The target was an endolysin from Hyphomicrobiales, or possibly one domain of it. Endolysins are enzymes that break down bacterial cell walls.

Target sequence: MTLTARSLKRLDGVHPDLVRVVERAAATTSQPFQVIEGVRSLARQRQLVNRGASKTLNSRHLSGHAVDLMAMIGTRVSWEVPLYYRIADAMKEAARDLGVPLEWGGDWASFFDGPHFQLPWSTYPKSANPARAAAPPDVSERAETRASRVLAIGDRGAAVRTLQDSLSRLGFALVQDGVFGPQTRRAVKAFQAFAGLAVDGIFGPVSARALRLALKRRVRPD

Starting minibinder, 66 residues: MDEREALIREMAKNLKNIMELIDELVHGDLSEDEREELEYQIWRIRQINIATFRKLIRVDEERRRR

Predicted structure:
Amino acid sequence: MTLTARSLKRLDGVHPDLVRVVERAAATTSQPFQVIEGVRSLARQRQLVNRGASKTLNSRHLSGHAVDLMAMIGTRVSWEVPLYYRIADAMKEAARDLGVPLEWGGDWASFFDGPHFQLPWSTYPKSANPARAAAPPDVSERAETRASRVLAIGDRGAAVRTLQDSLSRLGFALVQDGVFGPQTRRAVKAFQAFAGLAVDGIFGPVSARALRLALKRRVRPD
Amino acid sequence: MDEREALIREMAKNLKNIMELIDELVHGDLSEDEREELEYQIWRIRQINIATFRKLIRVDEERRRR
């Protein structure tokens, strides 16, 4: 089978060795599949843990060392266990052919996670992903960017004013004073609930992406 | 809290979480991507709950043998 453009986009940031395994498995598999998810944000991982859909905050998805694959019957997703064993056969064969160590969630003793495949921690430490370090960045820009990506109660300045303006344009009531106070935190929590995010009042990269999307569509809370 | 009671409480919490996700599937205005993701979350919680139930059976069997 051929991976869809949607599946290929979901592989963005995934370790190249795992991408090669997925692509080869797709070419040889007896069971068509699509990619559900590759790289996952920490905010989303916390949401999954809170929902009971994940048991850990230390997921291989955070660093691009895991993918989730869903079995396809025509245009429909199927959750039937035997189909996931067929996908795993193709993935394991591809991994052997490419010399890539691979772990399958369907082999786990703790619970069965048939869609899940990951590169083992022992061979691929968290930082070992060229897809996440592919650009030769200015270290100052990366450090500064990382330090300024989260806004929370007590923060102030131009970034806080920009956030407040954006929330106000979406119809959330607050004062645009450049101080992340209780009113701004309430507005952030209201936006997070509206956008289906973890409602923690902390404005991180996931909230920022959702806010940019909402502003493009001019969606207002009713 | 003993081990048996903790397992039963965990199973109850998992079922409550599943019910909330099913409600979102039924009443939410979901994209195809959002629907697929919620279905996987429900499926994964079901697998976790099956494993929890197996632990509960094992605990009950150990108590009856001793």

The site combined aromatic loop residues (W79, F111, F112), an acidic pair (D68, D113), a loop running from G52 to K55, and several arginines (R6, R44, R51). The binder faced it mainly with helix 2. All structures and outcomes here came from computer prediction, with nothing measured at the bench.

## Mutant 1: L21W and E24S

Introducing L21W and E24S into helix 1 lowered the predicted affinity. The tryptophan kept leucine's contact with target R51 and also reached A53, while position 24 had no lasting contact either way. Binder R44 lost its salt bridge to target D68, which may have outweighed the added surface.

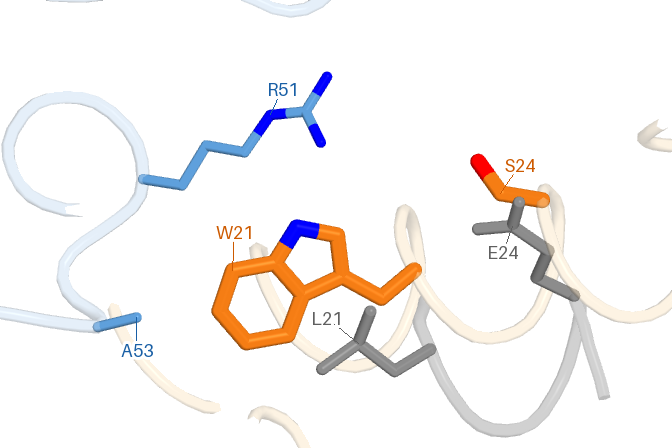
L21W and E24S with target R51 and A53, showing old side chains in gray, new ones in orange and target residues in blue. Throughout, dashed lines are the polar contacts of just the one model drawn; the description keeps to bonds found in a majority of the models.

## Mutant 2: R44K and Q47G

After R44K and Q47G in helix 2, the predicted affinity was higher. Lysine kept the salt bridges to target D68 and D113 and, in this model, avoided arginine's close approach to the like-charged target R40. Glycine only grazed target F111 and F112, where glutamine had rested against F112, perhaps letting the helix sit closer. Either substitution could have been responsible, and the pair became the current lead.

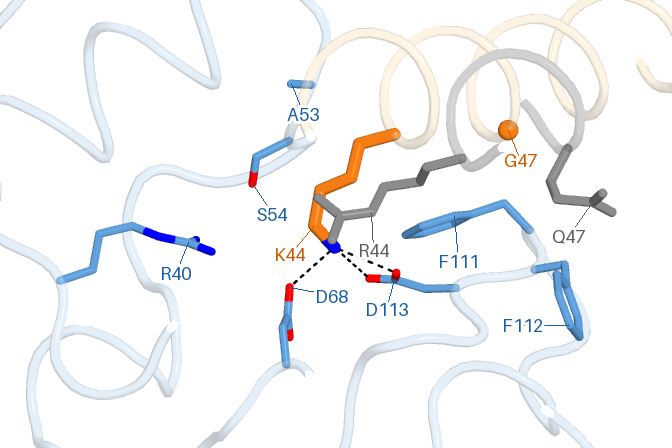
R44K and Q47G with target R40, D68, F111, F112 and D113.

## Mutant 3: K13I and K44I

The model suggested that K13I and K44I left affinity far lower than in the current lead. Isoleucine at 44 touched target A53, F111 and D113 but could not form salt bridges, probably leaving the acidic pair without a partner. Position 13, in helix 1, also lost its hydrogen bond to the target N50 backbone, and the binder shifted.

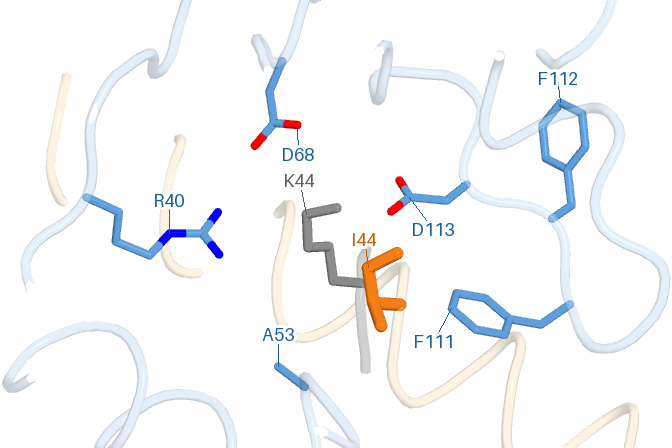
K44I with target A53, D68, F111 and D113.

## Mutant 4: L21V and E34I

With L21V and E34I, predicted binding went sharply downward. Valine still touched target R51, but isoleucine at 34, in helix 2, gave up salt bridges to target R185 and R186. Binder D29 and L30 also lost hold of that C-terminal stretch, so the glutamate may have been tethering it in this pose.

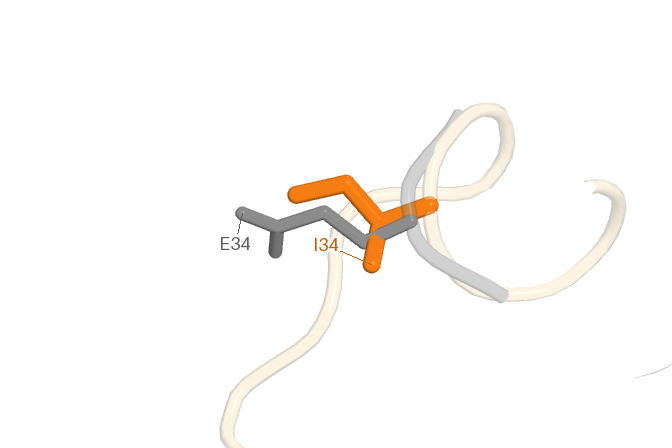
E34I, with the old binder laid onto the new pose and no target residue near enough to draw.

## Mutant 5: I45V and A51G

Introducing I45V and A51G into helix 2 raised the predicted affinity. Valine touched only target A53, where isoleucine had also reached R51 and G52, and glycine merely brushed target S110 and F111. The binder shifted, its E24 forming a salt bridge with target R51 and its E39 meeting target V77. Smaller side chains may have allowed a better seating, even without the C-terminal contacts of D29 and L30. This mutant became the current lead.

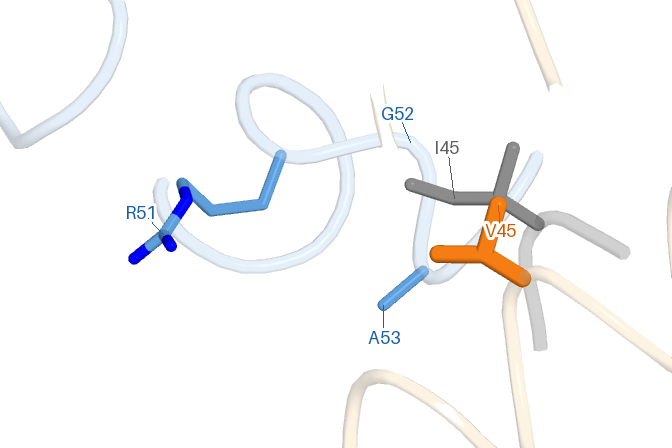
I45V with target R51, G52 and A53.

## Mutant 6: R46L and I48M

After R46L and I48M in helix 2, the computed affinity was much lower. Arginine had lain against target W79 and hydrogen-bonded to its backbone, whereas leucine made no lasting contact. Methionine retained target A53, K55 and F111 but lost S54, so a flexible chain may have fitted this loop less well than branched isoleucine.

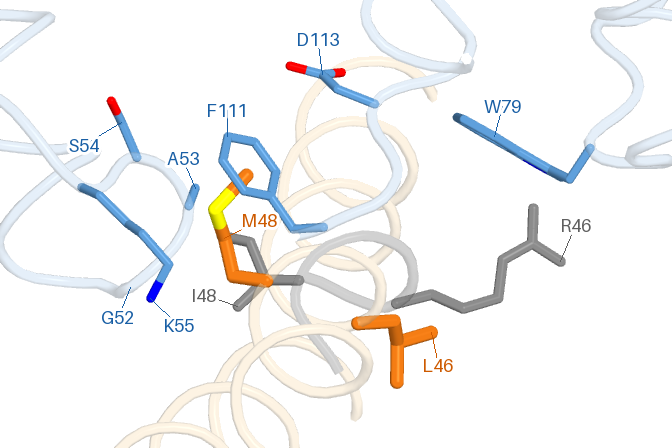
I48M and R46L with target A53, S54, K55, W79 and F111.

## Mutant 7: E32K and E37R

The model suggested that E32K and E37R left affinity far below the current lead's. Lysine at 32, previously a position without steady contacts, came near target R6. Arginine at 37 replaced a salt bridge to target R44 with a positive charge beside both R10 and R44. The binder moved, plausibly repelled by this basic patch.

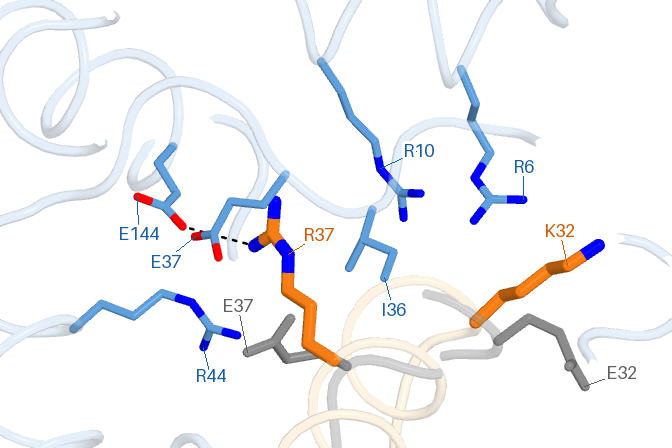
E37R and E32K with target R6, R10 and R44, the old binder laid onto the new pose.

## Mutant 8: R46Y and G51E

For R46Y and G51E, the predicted change in binding was steeply downward. Tyrosine lost arginine's contacts with target W79. Glutamate gained a hydrogen bond to target S110 and pressed against F111, but its bulk may have undone the close seating that glycine allowed.

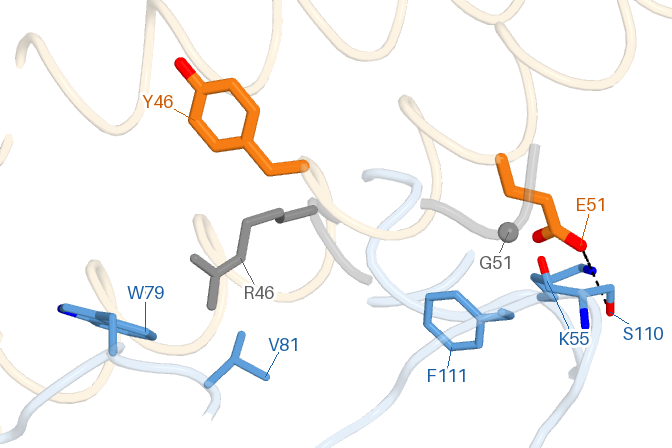
G51E and R46Y with target W79, S110 and F111.

## Mutant 9: W43F and R46Q

Introducing W43F and R46Q kept the predicted affinity about level, and the current lead stayed. Phenylalanine lost tryptophan's hydrogen bond to target Y84 and its reach to M70 and F112, but nestled among W79, V81, Y84 and P115. Glutamine lost the W79 contacts, just as leucine and tyrosine had. Unless F43 compensated, this suggested that losing R46 did not by itself explain mutants 6 and 8.

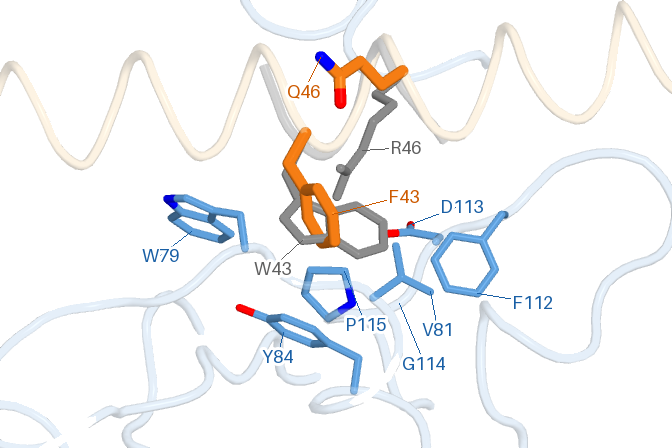
W43F and R46Q with target W79, V81, Y84 and P115.

## Mutant 10: N17D and Y40M

After N17D and Y40M, the predicted affinity was far lower. Aspartate in helix 1 touched target R51, which asparagine had only skimmed. In helix 2, tyrosine had hydrogen-bonded to target E37, R40 and D68, while methionine offered only nonpolar contact with target I36, M70 and P115. Losing the hydroxyl's polar network was the likelier cause.

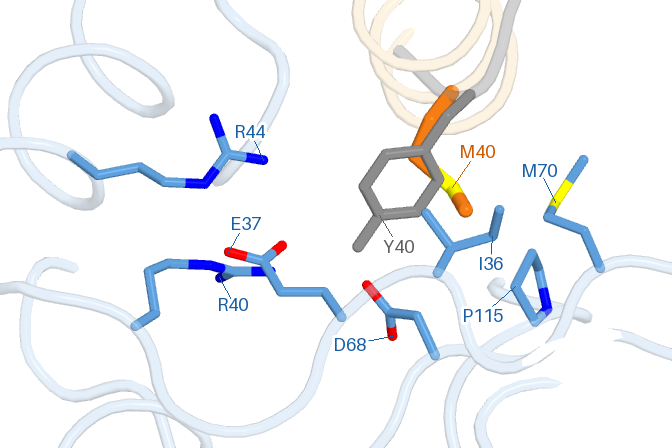
Y40M with target I36, E37, R40, D68, M70 and P115.

## Mutant 11: E32D and I48T

The model suggested that E32D and I48T left affinity much lower than before. Neither acid at 32 made a lasting contact, which pointed to position 48. Threonine hydrogen-bonded to the target G52 backbone and still touched target K55, but lost A53, S54 and F111. The polar bond apparently could not replace isoleucine's hydrophobic coverage.

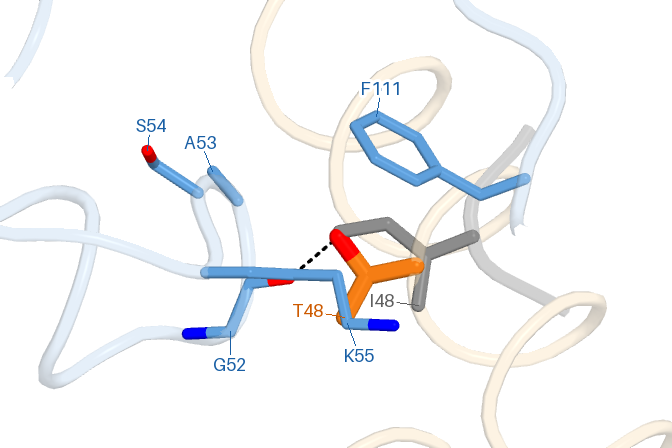
I48T with target G52, A53, S54, K55 and F111.

## Mutant 12: E36I and W43F

With E36I and W43F, predicted binding moved upward, and the pair became the current lead. Isoleucine gave up salt bridges to target R6 and R10 and a hydrogen bond to Q34, keeping a contact with V77 that suited a nonpolar side chain. Phenylalanine sat as in mutant 9. That comparison hinted at a benefit from E36I, but R46 was also retained here, so neither substitution was isolated.

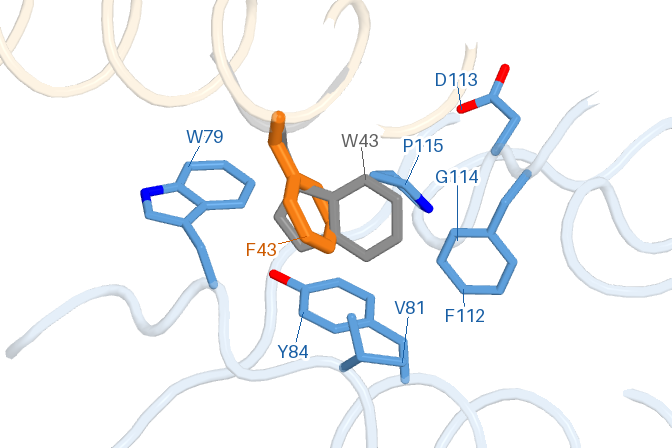
W43F with target W79, V81, Y84 and P115.

## Mutant 13: G28D and K55N

Introducing G28D and K55N left the predicted affinity essentially unchanged, and neither was carried forward. Loop position 28 stayed clear of the target. Asparagine removed the binder's positive charge from beside target K55 but made no new contact, suggesting that this repulsion had mattered little.

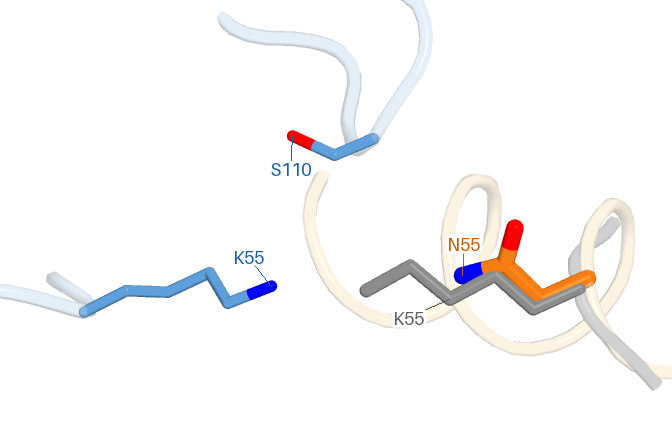
K55N with target K55 and S110.

## Mutant 14: E32P and Q41L

After E32P and Q41L, the computed affinity was about the same, so the current lead stood. Proline sat near the start of helix 2, where it is often tolerated, and made no steady contact. Leucine only brushed target L48, R51 and A53, whereas glutamine had rested on L48 and A53, so the extra hydrophobicity apparently found little use.

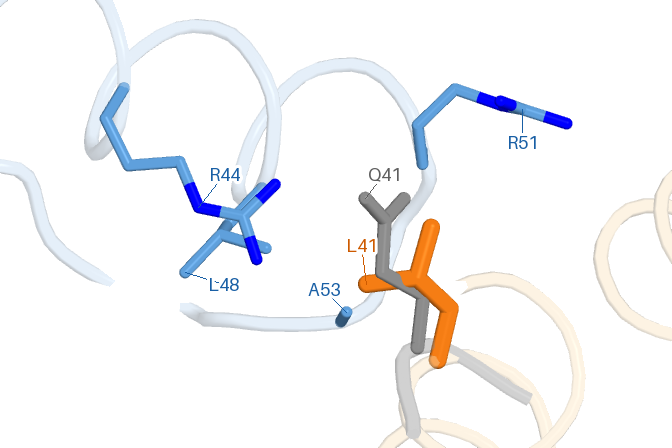
Q41L with target L48, R51 and A53.

## Mutant 15: D33E and E37D

The model suggested that D33E and E37D left affinity roughly where it was, and they were not kept. Glutamate at 33 held the salt bridge to target R6 and added R10, while aspartate at 37 still paired with target R44. Charge seemed to matter more here than length.

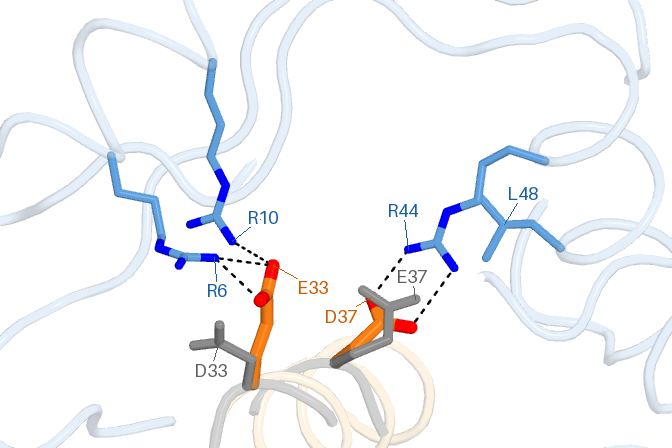
D33E and E37D with target R6, R10 and R44.

## What the predictions favored

The best design was mutant 12, carrying E36I, W43F, R44K, I45V, Q47G and A51G. Its interface was modelled with confidence, and its predicted binding was far better than the starting design's.

Final sequence: MDEREALIREMAKNLKNIMELIDELVHGDLSEDERIELEYQIFKVRGINIGTFRKLIRVDEERRRR

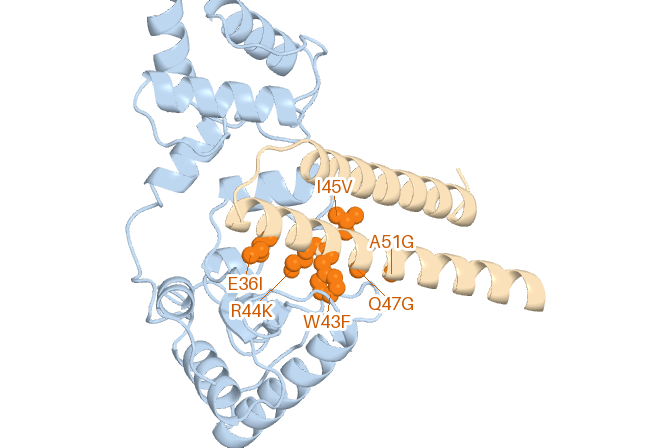
The final complex, with the target in pale blue, the binder in pale orange and side chains that differ from the start as orange spheres.

Because substitutions came in pairs, individual preferences remained inferences. The predictions favored an interface carried by helix 2, with tyrosine at 40 bonding to target E37, R40 and D68, and lysine at 44 bridging target D68 and D113. They favored an aromatic ring at 43 against target W79 and Y84, isoleucine at 48 between the target's A53 loop and F111, and a nonpolar residue at 36 beside target V77. Small side chains suited the close approaches: valine at 45 and glycine at 47 and 51, with G47 making a backbone hydrogen bond to target F112. Acids at 24, 33 and 37 matched target R51, R6 and R44, respectively.

The predictions disfavored positive charges facing the target's arginine patch, nonpolar replacements at 40 or 44, methionine or threonine at 48, and a bulky acid at 51.